# Designing a minibinder for the sporulation peptidase YabG

Target, YabG from a Bacillota bacterium: MLHIDGDQEYLDYCLKHYSKLGLEAYGVYVPETEQPKQVKKLIAQYQPDMIIMTGHDGYSRKKRSGNELDHYYHSKYFVQAVRNARLLRPDKDSLVIFAGACQSHYEAILEAGANYASSPERKLINCYDPVLVAETVCFTPLGKTADIVAVIGNTITGREGIGGIETRGLLRTSLPAPTHSNH

Starting binder: TREEPRRPKIIRRMRMRRKTKKKFKRIYDEFLEALQGMDPEEQIEAYKRFNRKMFEEMLELLEELEEEEEEEL

Computed backbone of the complex, before any changes:
Amino acid sequence: MLHIDGDQEYLDYCLKHYSKLGLEAYGVYVPETEQPKQVKKLIAQYQPDMIIMTGHDGYSRKKRSGNELDHYYHSKYFVQAVRNARLLRPDKDSLVIFAGACQSHYEAILEAGANYASSPERKLINCYDPVLVAETVCFTPLGKTADIVAVIGNTITGREGIGGIETRGLLRTSLPAPTHSNH
Amino acid sequence: TREEPRRPKIIRRMRMRRKTKKKFKRIYDEFLEALQGMDPEEQIEAYKRFNRKMFEEMLELLEELEEEEEEEL
């Protein structure tokens, strides 16, 4: 999997947790405003089956409408980054996308082609929520669906902060199990 | 080809998820109450400080679960 984050300290903590959980993850620090420009190159470089695109976001209560992307600090960049990723990898089963941060525009990110997004109720999400989404999806076998109730229920914030669609799991298993390391 | 990595045992994974939810849900709710009335820039800085503490506590939890798994052998 690939984790793209607008916060270097956040990224470093997440990578430590992925390692402890046994997830093979690559991490790249990319400011939120630059994620749309970089995502296609990073997908080509790392060939991921899942990406996380996150960082910092917020919703300005000083503006009159909560539905306009311009009322969010970084939601428009997450939306565009997801669109760019989907142009390169249109199949939602071949590339699983989580995108968004605290108070992000959930509906726009999901409409752009994400499988999972923050924040349905515009809540501050827990910093672990993306890690817990990734763990559930990456450890669900390919032949099974990552149950959306279970994915959201495994997050700290829950359904007010994390949402998504039914998504096929990413864990490859073998039958028969390899018994020889000849190749 | 992605070989199955060294996975935590399912028991350790399940224990981590339960401990994570209990401990952090309480702390998270208290933090959300403290943020009421802050502007978005202040919330970002408070959220950064809070996250450092949560990541450190989570790493401690994972280390505890690894030690428990080794002792069961």

All structures here are computed, as is every judgment of whether an edit helps, harms or preserves binding; nothing is measured.

## Round 1

What follows from the binder edits Glu4 to Ser, Lys48 to Arg and Asn51 to Leu?

Result: Predicted binding is weaker, so the starting design remains the parent sequence. Neither version docks convincingly, leaving no contacts to explain the drop.

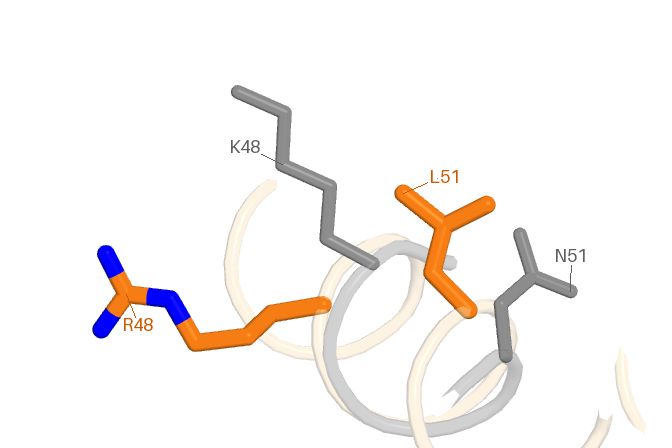
Asn51 to Leu and Lys48 to Arg, with the old binder overlaid on the new pose, old side chains gray and new ones orange; target residues, blue in close-ups, are too distant to appear. Only one of the repeated predictions is pictured each time, with dashes for its possible hydrogen bonds; a bond that most other predictions lack is treated as absent in the text.

## Round 2

What does binder Asn51 to Ala do?

Result: Predicted affinity is about unchanged, and the edit is not kept. The binder still has no reliable placement, so this reveals little about the position.

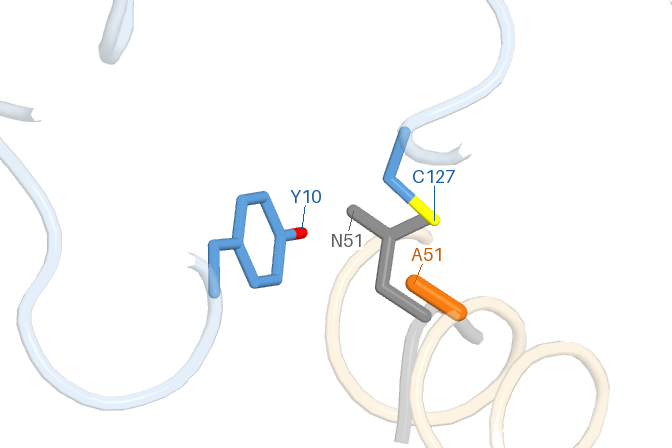
Asn51 to Ala, with target Tyr10 and Cys127.

## Round 3

How does binder Ile44 to Tyr fare?

Result: Predicted binding is far stronger, and this becomes the parent sequence. The binder now docks credibly, with Tyr44, on its second helix, against target His56. An aromatic ring may suit the flat histidine better than branched isoleucine does, helping settle the pose.

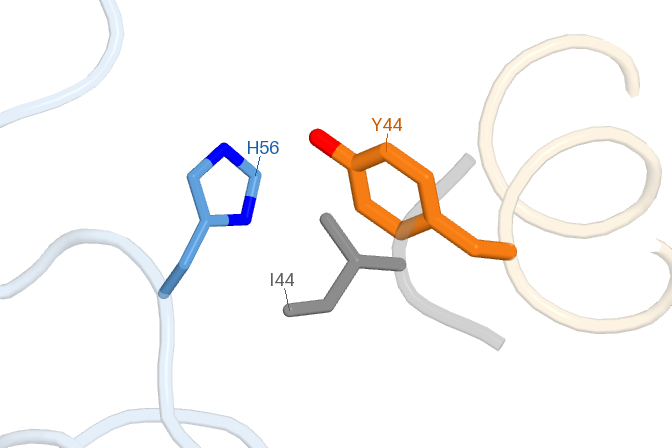
Ile44 to Tyr, with target His56.

## Round 4

What about binder Arg52 to Leu, Phe55 to Leu and Glu63 to Leu together?

Result: The set is predicted to be very damaging and is discarded. Docking becomes uncertain. In the parent sequence, Arg52 forms a salt bridge with target Glu9, Phe55 nestles among target Tyr10, Tyr13, Cys14, His17, Cys127 and Tyr128, and Glu63 only grazes target Lys20. Losing the charge pair or the ring could matter, but neither is isolated.

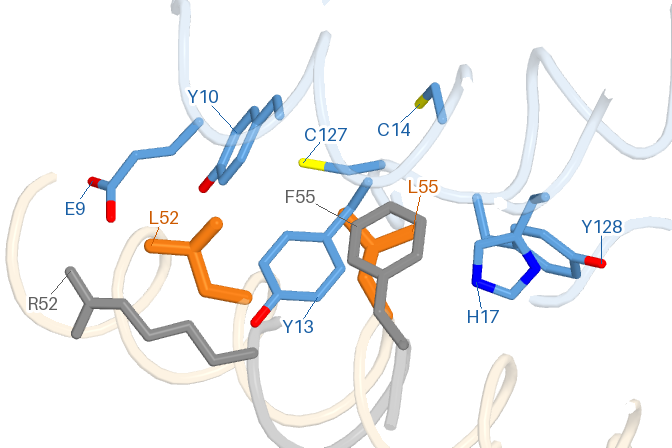
Phe55 to Leu and Arg52 to Leu, with target residues including Glu9, Tyr13 and Tyr128.

## Round 5

What does binder Asn51 to Ala do with Tyr44 present?

Result: Predicted affinity decreases sharply, so Asn51 stays. Both side chains touch target Cys127, and alanine adds target Tyr10, while binder Leu59 moves from target Lys20 to His17. These contacts do not explain so large a loss. An edit that seems harmless in an undocked binder can matter once it docks.

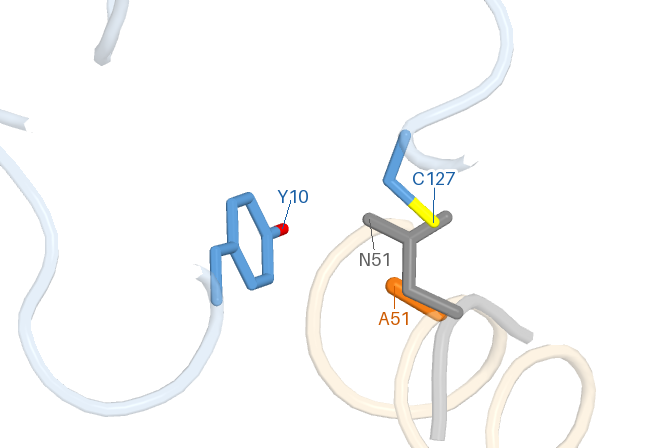
Asn51 to Ala, beside target Tyr10 and Cys127.

## Round 6

What comes of binder Lys48 to Arg?

Result: The variant is far inferior by the score and is dropped. Lysine has no lasting contact here, whereas arginine forms salt bridges with target Asp7 and Glu9. However, the pose shifts, parting binder Tyr44 from target His56 and binder Met54 from target Cys127. The new charge pairs may come at the expense of that packing.

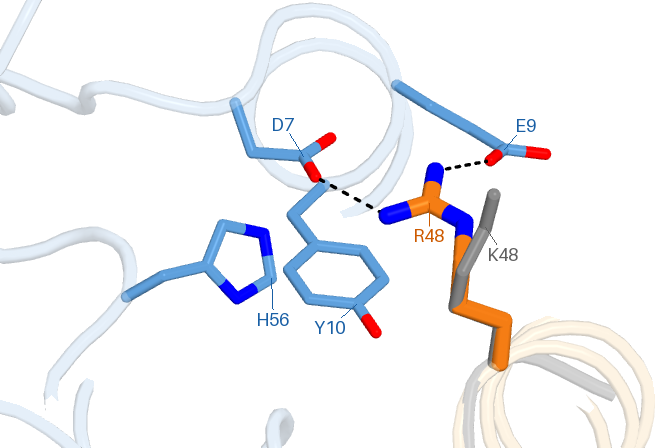
Lys48 to Arg, with target Asp7, Glu9, Tyr10 and His56.

## Round 7

How does binder Arg17 to Met, in the first helix, compare?

Result: Predicted binding is weaker, and Arg17 is retained. Arginine forms a salt bridge with target Glu135 and leans on target Asn154; methionine touches target Tyr128 instead. Despite new packing on target Phe139 elsewhere, leaving Glu135 without this polar partner probably costs more.

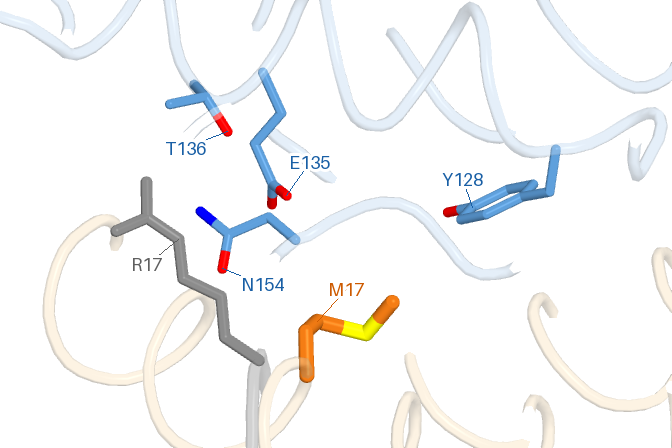
Arg17 to Met, with target Tyr128, Glu135 and Asn154.

## Round 8

What is the effect of binder Tyr28 to Trp?

Result: Predicted affinity increases, and Trp28 joins the parent sequence. Tyrosine hydrogen-bonds to the target backbone at Leu124, Ile125 and Asn126. Tryptophan gives up those bonds, lies against all three residues and target Ile156, and hydrogen-bonds to target Thr157. Its broader ring plausibly covers these loops better.

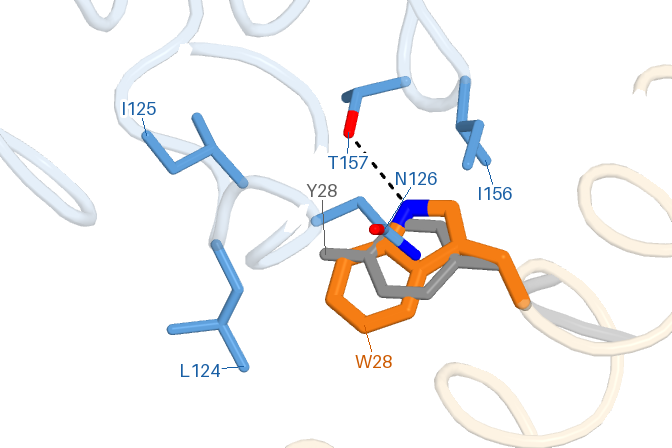
Tyr28 to Trp, with target Leu124, Ile125, Asn126, Ile156 and Thr157.

## Round 9

What happens with binder Glu56 to Asp?

Result: The edit is predicted to be tolerated but is not adopted. Although the pose shifts, either acid merely brushes target Tyr13, which may be why length matters little.

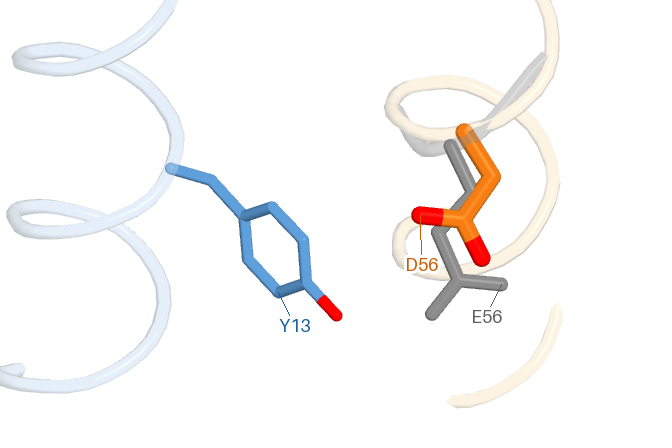
Glu56 to Asp, with target Tyr13.

## Round 10

What does binder Leu62 to Val bring?

Result: Predicted affinity decreases, so Leu62 remains. Leucine spans target Lys20 and Leu21, while valine reaches only Lys20; binder Met58 also leaves target His17. Valine seems too short for this hydrophobic contact.

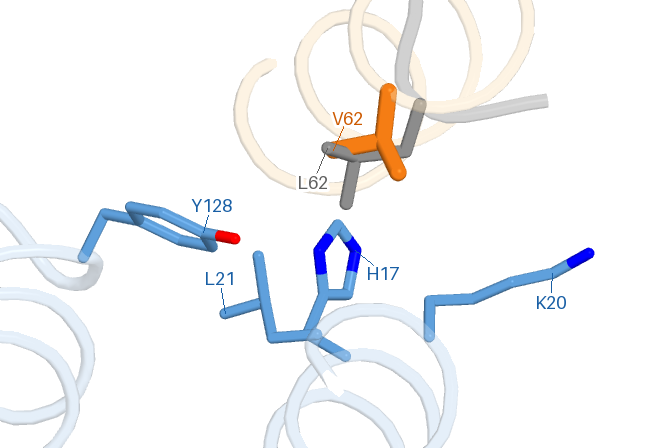
Leu62 to Val, with target His17, Lys20 and Leu21.

## Round 11

How do binder Glu4 to Ser, Pro8 to Leu and Glu56 to Asp fare together?

Result: The variant is superior by the score, and all three edits enter the parent sequence. Positions 4 and 8 make no persistent target contact before or after, and position 56 still skims target Tyr13. Elsewhere, binder Arg13 gains target Phe139, and binder Met16 gains target Leu21 and Leu132. Replacing proline might steady the first helix, but no single edit can be credited.

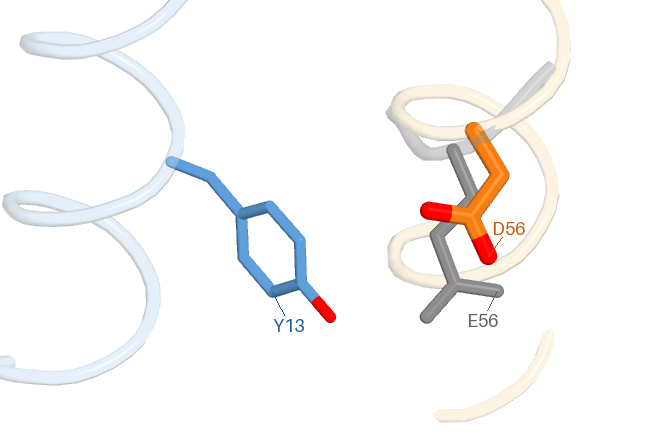
Glu56 to Asp, beside target Tyr13.

## Round 12

What follows from binder Ile11 to Leu?

Result: Predicted binding holds level, and the parent sequence stands. Neither side chain keeps contact with the target, so exchanging similar hydrophobic residues presumably changes little.

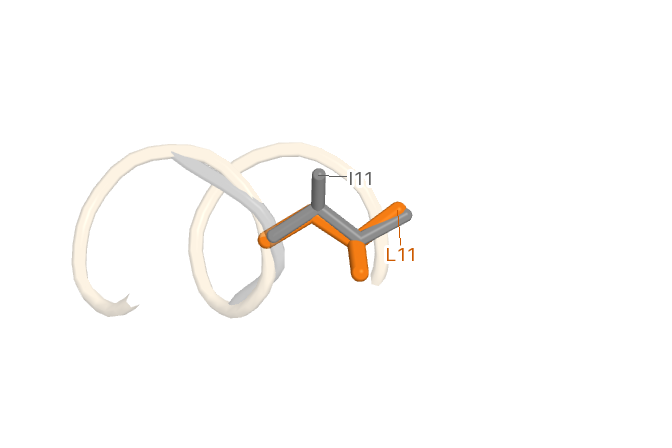
Ile11 to Leu, with no target residue near enough to draw.

## Round 13

What about binder Met16 to Gln, Lys25 to Met and Leu62 to Lys?

Result: Predicted binding is much weaker, and all three are rejected. The model can no longer place the binder reliably. Previously, Met16 rests on target Leu21, Leu132 and Glu135, Lys25 hydrogen-bonds to the backbone of target Thr157, and Leu62 touches target Leu21. Two hydrophobic contacts turn polar and a hydrogen-bond donor disappears; any of these could contribute.

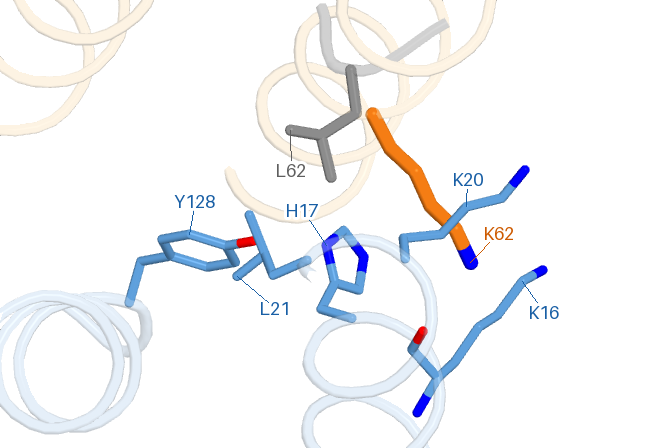
Leu62 to Lys, overlaid on the earlier design's pose, with target residues including Lys20 and Leu21.

## Round 14

How does binder Gln43 to Asn compare?

Result: It is inferior by the score and is set aside. Neither amide holds a target contact. Binder Met16 loses target Leu21 while binder Arg13 gains a salt bridge with target Glu135, leaving the cause unclear.

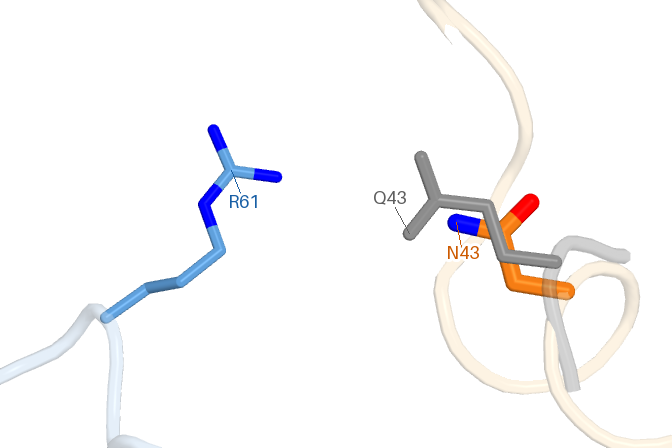
Gln43 to Asn, with target Arg61.

## Round 15

What does binder Arg17 to Tyr do?

Result: The edit is predicted to be tolerated, without displacing the parent sequence. Tyrosine lies against target Leu132 and Glu135, replacing the salt bridge to Glu135 with a hydrogen bond. Given the methionine outcome, a polar link to Glu135 seems to matter more than positive charge.

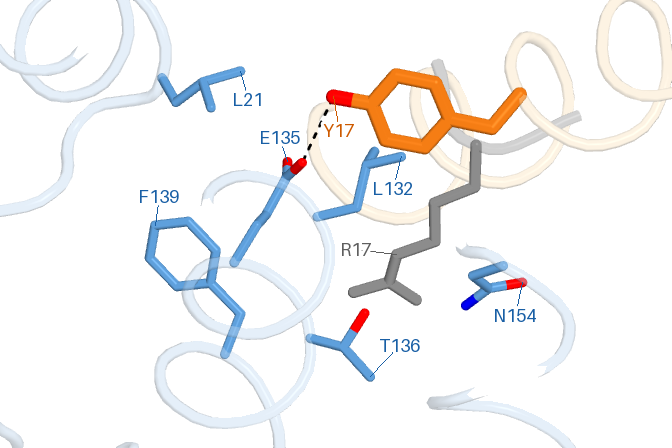
Arg17 to Tyr, with target residues including Leu132, Glu135 and Asn154.

## Round 16

What comes of binder Arg7 to Tyr?

Result: Predicted affinity decreases, and Arg7 stays. Arginine has no stable partner, while tyrosine reaches target Pro141 and Leu171. Meanwhile binder Arg13 loses target Phe139, and binder Met16 loses target Leu21 and Leu132. Round 15 loses these too without penalty, so they do not fully explain the decline.

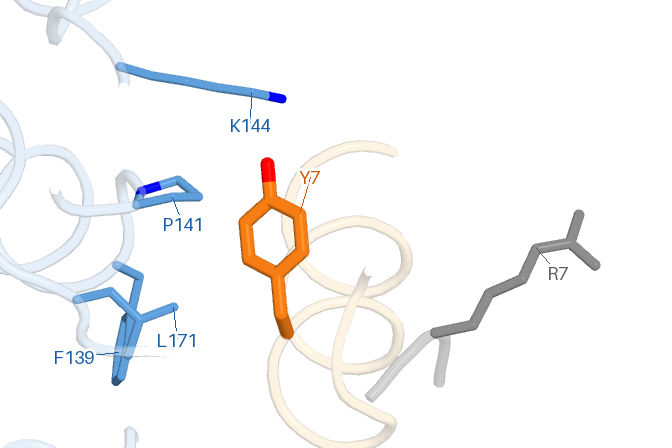
Arg7 to Tyr, with the old binder overlaid on the new pose, near target residues including Pro141 and Leu171.

## Round 17

What is the effect of binder Leu59 to Val?

Result: Predicted binding is far weaker, so Leu59 is kept. Leucine lies along target Lys16 and Lys20, whose long carbon chains offer hydrophobic surface; valine touches only Lys16. Binder Thr20 also loses target Leu132, and binder Arg52 loses target Tyr13. Shorter reach and valine's poorer fit to helices may both contribute.

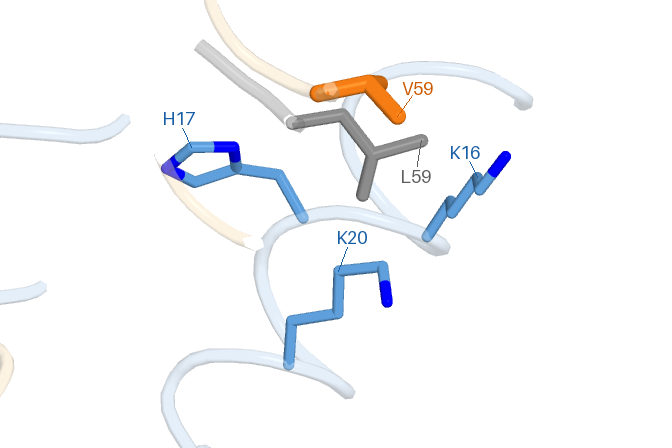
Leu59 to Val, with target Lys16, His17 and Lys20.

## Round 18

How does binder Phe55 to Tyr fare?

Result: The edit is predicted to be severely damaging and is not kept. Tyrosine preserves most of the ring's contacts and adds a hydrogen bond to the backbone of target Cys127, but loses target Tyr10. Binder Met16 also loses its packing. The pocket probably accommodates the extra hydroxyl poorly.

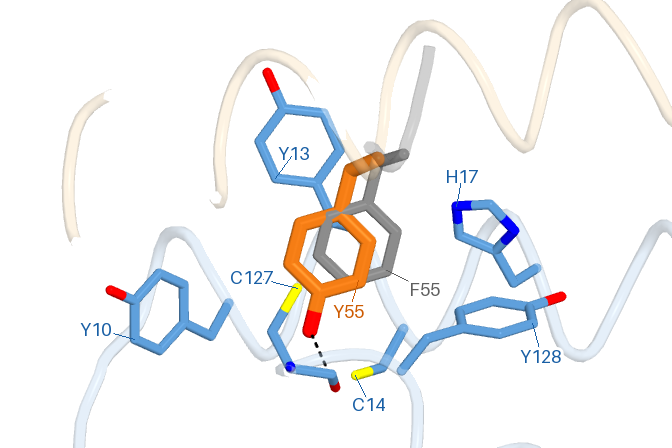
Phe55 to Tyr, with target Tyr10, Tyr13, Cys14, His17, Cys127 and Tyr128.

## The final design

The best design comes from round 11 and carries Glu4 to Ser, Pro8 to Leu, Tyr28 to Trp, Ile44 to Tyr and Glu56 to Asp. Its interface is modelled with confidence, and its predicted binding is far stronger than at the start.

Final binder: TRESPRRLKIIRRMRMRRKTKKKFKRIWDEFLEALQGMDPEEQYEAYKRFNRKMFDEMLELLEELEEEEEEEL

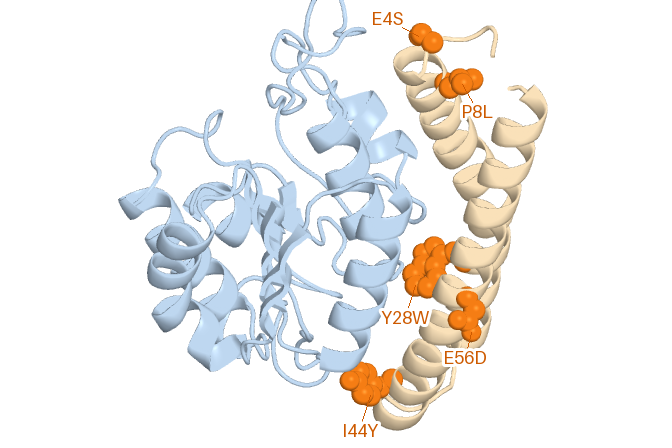
The final complex, with the target pale blue, the binder pale orange and side chains that differ from the start as orange spheres.

## What this target wants

The predictions favor three aromatic anchors on the binder: Trp28 across the target loops around Ile125 and Ile156, Tyr44 against target His56, and Phe55 in the pocket lined by target Tyr10, Tyr13, His17 and Tyr128.

They also favor leucine at binder positions 59 and 62, along the target helix bearing Lys16, Lys20 and Leu21, and a long polar side chain, arginine or tyrosine, at binder position 17 to engage target Glu135. Binder Asn51 is best left by target Cys127, and binder Lys48 finishes paired with target Asp7. Binder Met16, Lys25 and Arg52 add packing and polar contacts, though none is tested alone.

The predictions argue against valine at binder positions 59 or 62, a hydroxyl on the ring at 55, alanine at 51, arginine at 48 and methionine at 17. A new salt bridge or hydrogen bond is no assurance of stronger predicted binding when established packing is lost with it.